The target is annotated as the twitching motility protein PilT from Pseudomonadota, and the stretch used here may be only one domain of it: MSVVVMDASALLALLLKEPGAALVRSHLDDAAMTTVNLAEVVSYYAKQGLPRLSIEALLKPFPIEIIPVDIDLSYDAGMLRPLTLAGGLSLGDRCCLALARRMNRPALTGERRWPEIAEAAGVRVELIR
The binder is a nanobody, a single antibody domain of 121 residues, and its starting sequence is: QVQLVESGGGLVQAGGSLRLSCAASGYIGSIILIGWFRQAPGKEREGVAAMTSLFDYILYADSVKGRFTISRDKGKNTVYLQMDSLKPEDTATYYCAALYILGGRELKLQWGQGTQVTVSS

Modelled complex:
Amino acid sequence: MSVVVMDASALLALLLKEPGAALVRSHLDDAAMTTVNLAEVVSYYAKQGLPRLSIEALLKPFPIEIIPVDIDLSYDAGMLRPLTLAGGLSLGDRCCLALARRMNRPALTGERRWPEIAEAAGVRVELIR
Amino acid sequence: QVQLVESGGGLVQAGGSLRLSCAASGYIGSIILIGWFRQAPGKEREGVAAMTSLFDYILYADSVKGRFTISRDKGKNTVYLQMDSLKPEDTATYYCAALYILGGRELKLQWGQGTQVTVSS
């Protein structure tokens, strides 16, 4: 059962050996991530010119629970925009927060701006660093 | 920097075997993925097999599963592609490629010069 919801920055920190990687690694067996946040990670590698097979090899072995963004989650992410507008959170960020709120679990991120913004939306945030 | 040198290509009859080698040198500790790609004349370059440093995960293209095996020699920084039960469709230039961290979030995808594999009927 997943106990945190990761955004792309958290997973990238592990993949790129950035500060906070150890904390992310400790959550791999109990983390969830939306398909939109997965797409952000894939896009990062695709931008670097990696073919699909290579990106799949990097990502497929992670035991992270991947949650499709369904219609209800799409509305929830959209409705978060007024609460997060001043912080400049992306659609992907709002999908992560919406899933964390649905699951009543904290969001795990490397983004320092999130704690104040996300908690106004009723989501607890754990920073990886 | 990372340097990659392929070897082991050649001409082989269908059903035969070849073993490709990719010797990696330079700043090899920063490699996060290494693998084999191939390109037949008039075709796009396609992935064949990849190996990651995280989890030591291995992935194969469906067209080569069960016939090709990627492996590495830990002490020599060499990655191998064992190719068995070769078919004429496997004819291509085979490239070794490595993804490595340059610094921060900057990555480099380094290619070898390629080695020709030709499978005759």

Both chains are numbered sequentially from their first residue, so the binder's numbers follow no antibody scheme. The site on the target combines helical residues, among them Leu16, Arg25, Tyr44, Tyr45, Gln48, Ser54, Ala57 and Leu58, with loop residues such as Lys17, Glu18, Gly49, Leu50, Pro51, Pro61 and Phe62. Much of it is nonpolar, with a few charged and polar groups between. The binder can meet it with its three variable loops, CDR1, CDR2 and CDR3. Everything below is computed, not measured: a model generated each interface, and the effect on binding was predicted by scoring it. Whether any of these designs binds in reality is unknown.

The first trial makes two edits to the starting design, Leu54Pro in CDR2 and Leu107Thr in CDR3. The pair is predicted to bind worse, so the starting design remains the baseline. The model places neither the starting design nor this variant reliably on the target, so there are no trustworthy contacts to compare. The contacts cannot explain the result, nor say which edit matters more.

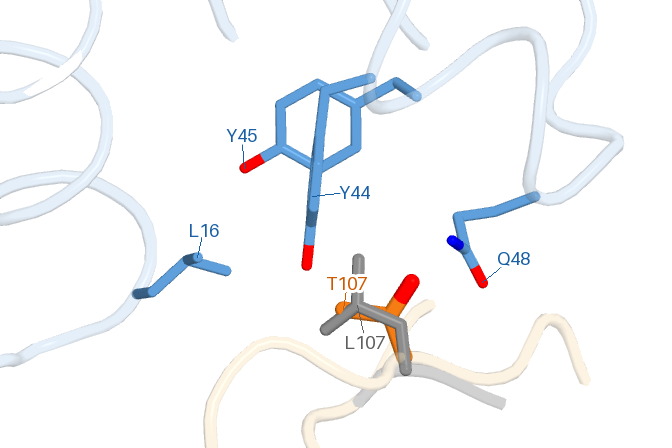
Leu107Thr on the binder, with the old side chain in gray, the new one in orange, and the target's Leu16, Tyr44, Tyr45 and Gln48 in blue. Dashes in these pictures mark polar contacts in a single prediction; the text counts only contacts that most of the models share.

The second trial makes one edit in CDR3, Leu109Tyr. It comes out ahead in the prediction and becomes the baseline. The starting design offered no reliable contacts, but now Tyr109 lies against the target's Leu50 and Pro51 and hydrogen-bonds to its Ser54. A likely reason is that tyrosine brings both an aromatic ring for the nonpolar surface and a hydroxyl for a polar neighbor, where leucine brings only grease.

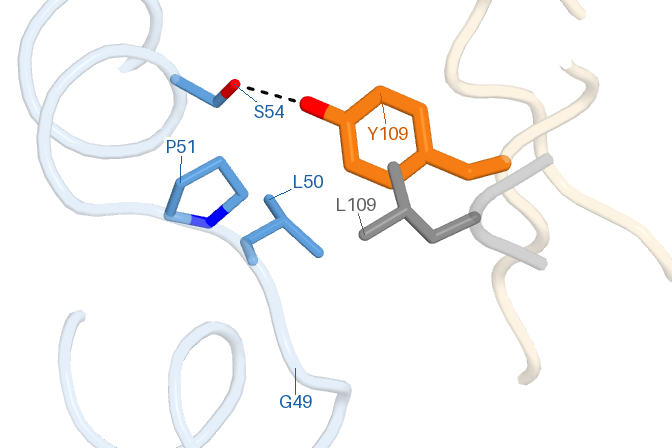
Leu109Tyr on the binder, near the target's Gly49, Leu50, Pro51 and Ser54.

The third trial makes four edits at once: Ile32Tyr in CDR1, Phe55Asn in CDR2, and Leu107Tyr and Tyr109Thr in CDR3. The variant is expected to hurt binding badly, and the baseline stands. In the baseline, Phe55 packs against the target's Pro61 and Phe62, Leu107 against Tyr44, Tyr45 and Gln48, and Tyr109 holds the contacts just described, while Ile32 makes only light contact. The model no longer finds a reliable placement for the variant. Losing two aromatic side chains from a nonpolar surface may contribute, but the four edits cannot be separated.

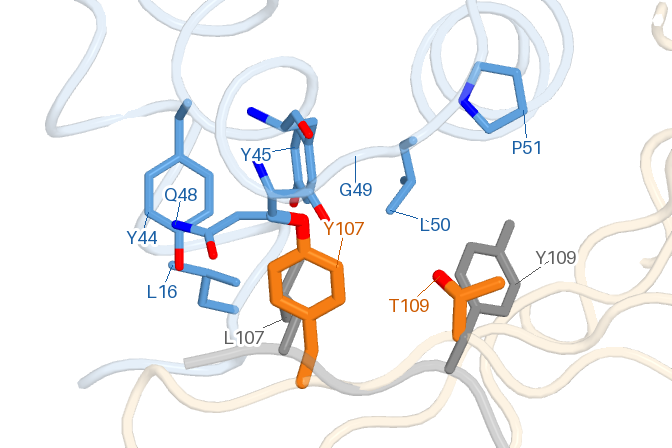
Leu107Tyr and Tyr109Thr on the binder, near the target's Leu16, Tyr44, Tyr45, Gln48, Gly49, Leu50 and Pro51.

The fourth trial changes a single CDR3 residue, Leu107Ser. It outperforms the baseline in silico by a wide margin and replaces it. Leu107 had packed on the target's Tyr44, Tyr45 and Gln48; Ser107 gives up that packing and hydrogen-bonds to Gln48. Nearby, the binder's Leu99 now reaches the target's Tyr45 and Leu58, and Tyr109 also touches Ser54, although Leu33 and Thr52 lose contacts with the helix around Leu58. The inference is that a small, polar side chain suits this spot better than a bulky, greasy one.

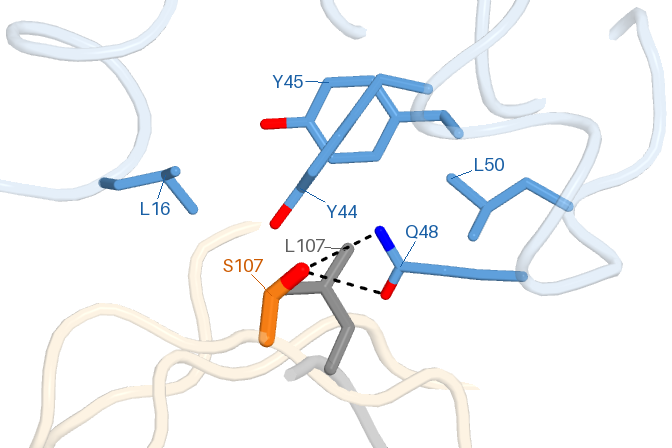
Leu107Ser on the binder, near the target's Leu16, Tyr44, Tyr45, Gln48 and Leu50.

The fifth trial returns to CDR3 with Tyr109Lys. It is predicted to bind far worse, and the baseline is kept. Tyr109 had packed on the target's Leu50, Pro51 and Ser54 and hydrogen-bonded to Ser54. With lysine the model has no dependable placement at all. A plausible reason is that a flexible, charged chain is a poor substitute for an aromatic ring against leucine and proline.

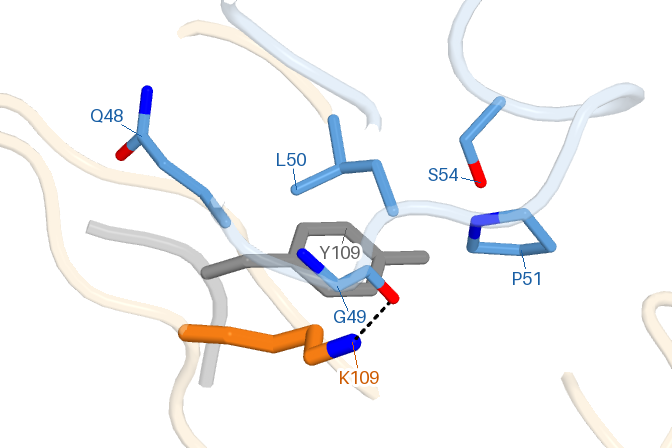
Tyr109Lys on the binder, near the target's Gln48, Gly49, Leu50, Pro51 and Ser54.

The sixth trial tries another ring at the same position, Tyr109His. It falls behind the baseline in the prediction and is dropped. His109 keeps only the contact with the target's Leu50, losing Pro51 and both the packing on and the hydrogen bond to Ser54. Leu33, Thr52 and Leu54 of the binder pick up contacts with Leu58, Ala57 and Phe62, but these evidently do not compensate. Histidine's smaller, more polar ring probably covers this patch less well.

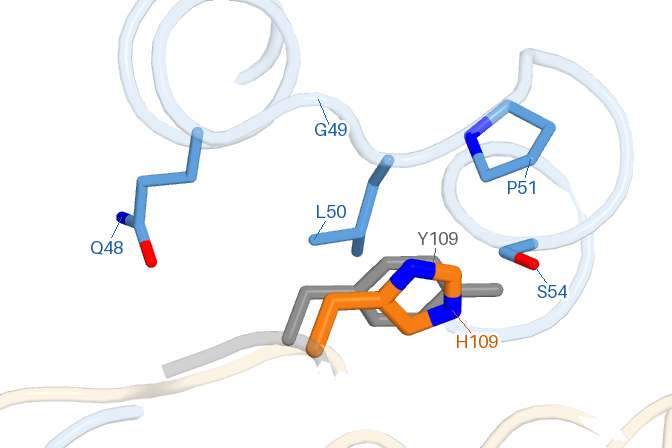
Tyr109His on the binder, near the target's Gln48, Gly49, Leu50, Pro51 and Ser54.

The seventh trial reverses a charge in CDR3, Arg105Glu. The edit is expected to hurt, and the baseline is unchanged. Arg105 lies against the target's Glu18, an oppositely charged neighbor. Glu105 stays in the same place, but now two negative charges sit close together, and their repulsion is the likely cause.

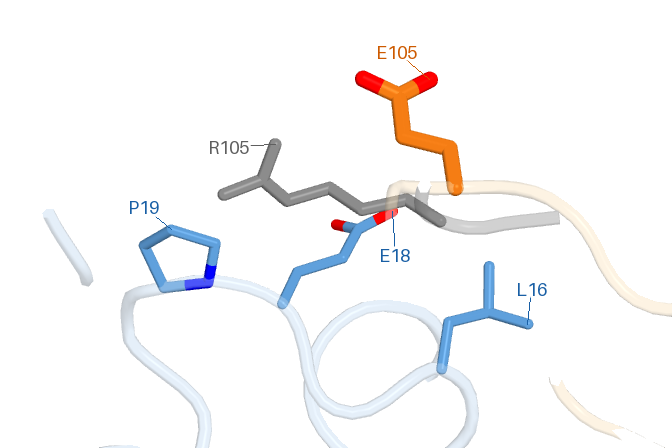
Arg105Glu on the binder, near the target's Leu16, Glu18 and Pro19.

The eighth trial makes the CDR3 edit Ile101Pro. It underperforms the baseline in silico and is not carried forward. Ile101 had packed on the target's Leu16 and Lys17, and Pro101 holds no lasting contact. Leu99 also loses Tyr45 and Leu58, while Ala50 and Tyr109 gain minor contacts with Leu53 and Gly49. The lost nonpolar packing is a reasonable explanation.

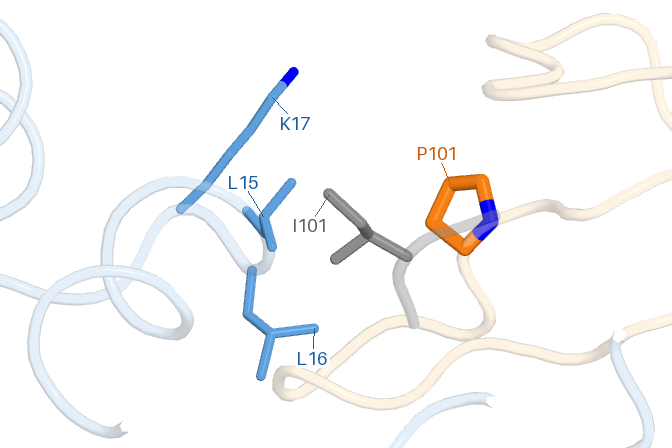
Ile101Pro on the binder, near the target's Leu15, Leu16 and Lys17.

The ninth trial pairs two CDR2 edits, Leu54Tyr and Leu59Ile. Together they are predicted to bind much worse, so the baseline holds. Leu54 only grazes the target's Leu15, Leu58 and Phe62; Tyr54 packs on all three, and its side chain hydrogen-bonds to the backbone of Leu14 and Leu15. Leu59 had packed on Leu53, Glu56 and Ala57, and Ile59 retains only Ala57. That loss may matter, but the contacts gained by Tyr54 leave the size of the drop unexplained.

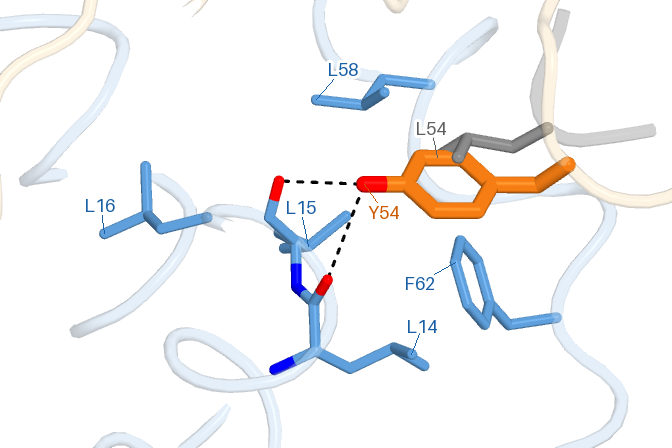
Leu54Tyr on the binder, near the target's Leu14, Leu15, Leu16, Leu58 and Phe62.

The tenth trial makes a small change in CDR3, Ser107Thr. It nevertheless comes out far behind in the prediction, and serine stays. Thr107 keeps the hydrogen bond to the target's Gln48, and Leu33 and Thr52 even gain contacts with Leu58 and Ala57. The listed contacts therefore do not account for the result; threonine's extra bulk is one possible reason.

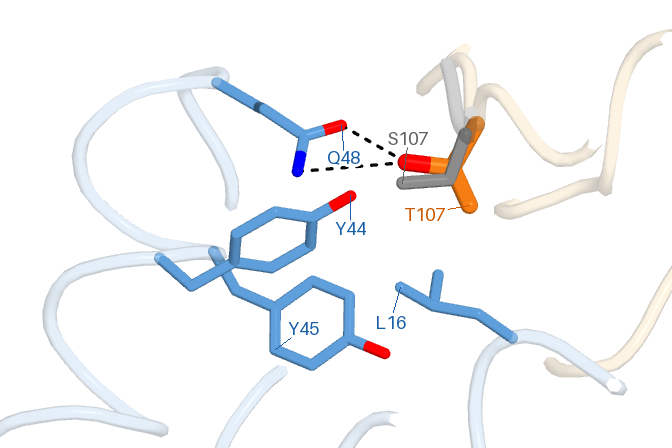
Ser107Thr on the binder, near the target's Leu16, Tyr44, Tyr45 and Gln48.

The eleventh trial combines Tyr57Leu in CDR2 with Arg105Asn in CDR3. The prediction is much worse than for the baseline, which stays in place. Tyr57 had packed on the target's Ala57, Lys60 and Pro61, and Arg105 on Glu18. The variant has no reliable placement. Losing an aromatic ring and a favorable charge could each contribute, and this trial cannot divide the blame.

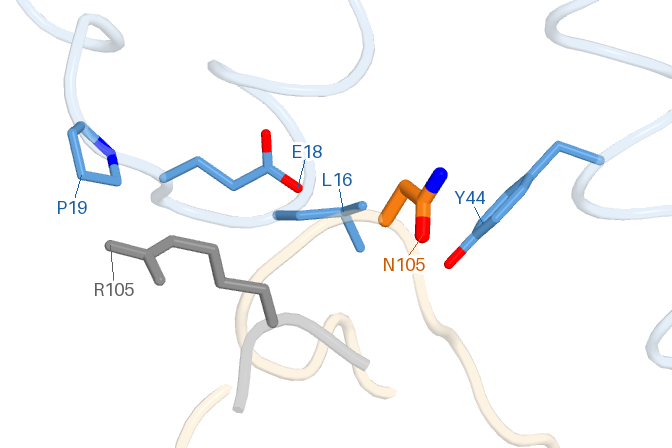
Arg105Asn on the binder, laid onto the earlier design's pose, near the target's Leu16, Glu18, Pro19 and Tyr44.

The twelfth trial puts the original residue back at one CDR3 position, Tyr109Leu. It is predicted to bind worse, and the baseline keeps its tyrosine. Leu109 packs on the target's Gly49 and Leu50 but loses Pro51 and Ser54, including the hydrogen bond. New contacts from Leu33 and Thr52 to Ala57 and Leu58 do not rescue it. As in the second trial, the ring and hydroxyl together seem to offer more than a nonpolar chain alone.

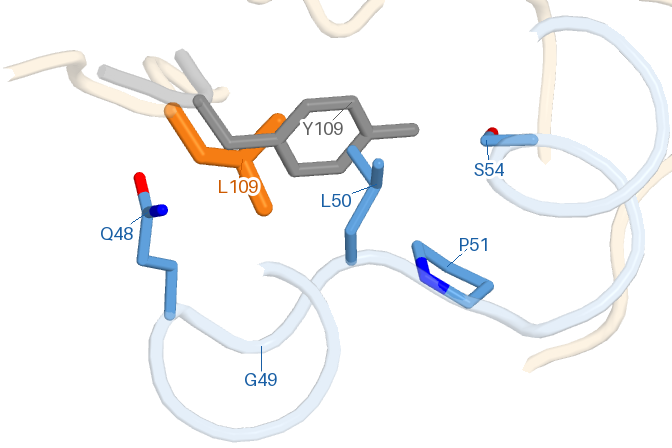
Tyr109Leu on the binder, near the target's Gln48, Gly49, Leu50, Pro51 and Ser54.

The thirteenth trial joins Ile32Asn in CDR1 to Tyr109Glu in CDR3. The pair is expected to hurt severely, and neither edit is kept. Ile32 had only brushed the target's Leu15 and Leu58, whereas the side chain of Asn32 hydrogen-bonds to the backbone of Leu15. Glu109 keeps Leu50 but loses Pro51 and Ser54. A charged chain in place of the ring is a likely part of the problem, though the edits were not tested apart.

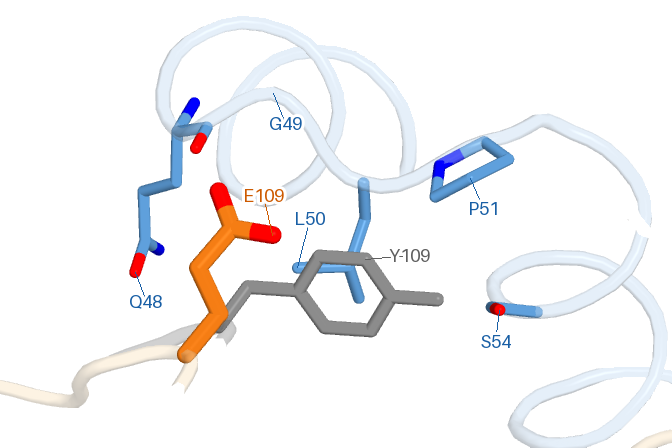
Tyr109Glu on the binder, near the target's Gln48, Gly49, Leu50, Pro51 and Ser54.

The fourteenth trial makes four edits: Ile32Val in CDR1, Thr52Asn in CDR2, and Ile101Pro and Arg105Phe in CDR3. The combination is predicted to bind better, and all four enter the baseline. Val32 still touches the target only lightly. The side chain of Asn52 hydrogen-bonds to the backbone of Ala57 and Leu58, which Thr52 had merely skimmed. Pro101 this time packs on Leu16 and Lys17, as Ile101 did. Arg105 had met only Glu18; Phe105 packs on Ala13, Leu16, Glu18 and Arg129, and its backbone hydrogen-bonds to Glu18 and Tyr44. Phenylalanine's broader nonpolar contact may help, but credit belongs to the set.

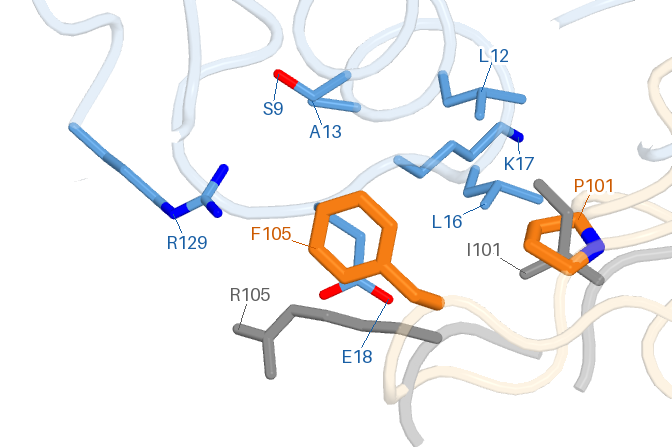
Arg105Phe and Ile101Pro on the binder, near the target's Ser9, Leu12, Ala13, Leu16, Lys17, Glu18 and Arg129.

The fifteenth trial makes two neighboring CDR2 edits, Ser53Ile and Leu54Glu. The variant outperforms the baseline in silico, and both edits are adopted. Residue 53 has no lasting contact before or after. Leu54 had only skimmed the target's Leu15, Arg25 and Phe62, while Glu54 forms a salt bridge with Arg25. Opposite charges make that a sensible reason, though the edits were not separated. Elsewhere, the side chain of Arg45 hydrogen-bonds to the backbone of Gly49, while Tyr109 loses its hydrogen bond to Ser54 but keeps its packing.

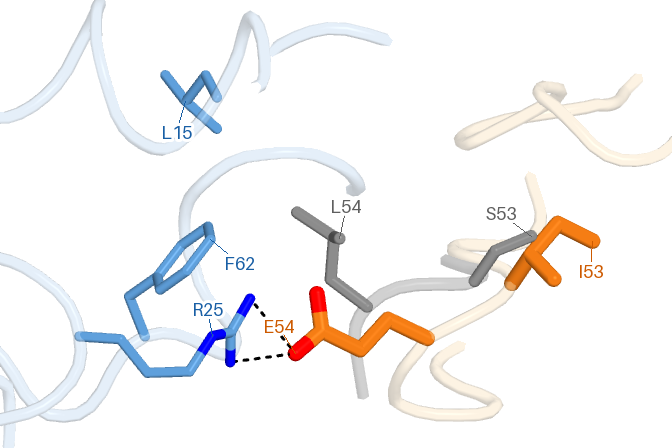
Leu54Glu and Ser53Ile on the binder, near the target's Leu15, Arg25 and Phe62.

This last variant is the overall best, predicted to bind far better than the starting design, with a confidently modelled interface: QVQLVESGGGLVQAGGSLRLSCAASGYIGSIVLIGWFRQAPGKEREGVAAMNIEFDYILYADSVKGRFTISRDKGKNTVYLQMDSLKPEDTATYYCAALYPLGGFESKYQWGQGTQVTVSS

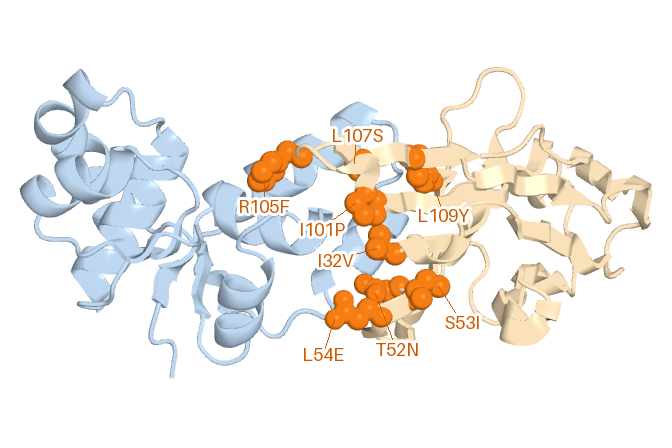
The whole final complex, with the target in pale blue, the binder in pale orange, and the side chains that differ from the start as orange spheres.

For this target, the predictions favor a binder whose CDR3 does much of the work. Position 109 wants tyrosine, to lie against the target's Leu50 and Pro51; leucine and histidine fare worse there, as does lysine by a wide margin, and the combinations carrying threonine or glutamate also fail. Position 107 wants a small serine near Tyr44 and Gln48. Leucine and threonine each lose to it directly, so a hydrogen bond alone is not enough. At position 105, beside Glu18, a negative charge is best avoided; phenylalanine looks promising, but was tested only in company. Proline at 101 hurts alone yet appears in a winning set, so its value seems to depend on its surroundings.

In CDR2, the predictions favor keeping the nonpolar and aromatic contacts of Phe55, Tyr57 and Leu59 with the helix and loop from Leu53 to Phe62, although changes there were tried only in combinations. Asparagine at 52, reaching the backbone of Ala57 and Leu58, and glutamate at 54, facing Arg25, are reasonable choices with the same caveat. The broader lesson is to match each side chain to its immediate neighbors: rings on the nonpolar patches, opposite charges where the target is charged, and little bulk where space seems short. Extra contacts elsewhere did not reliably make up for a poor match at a key position.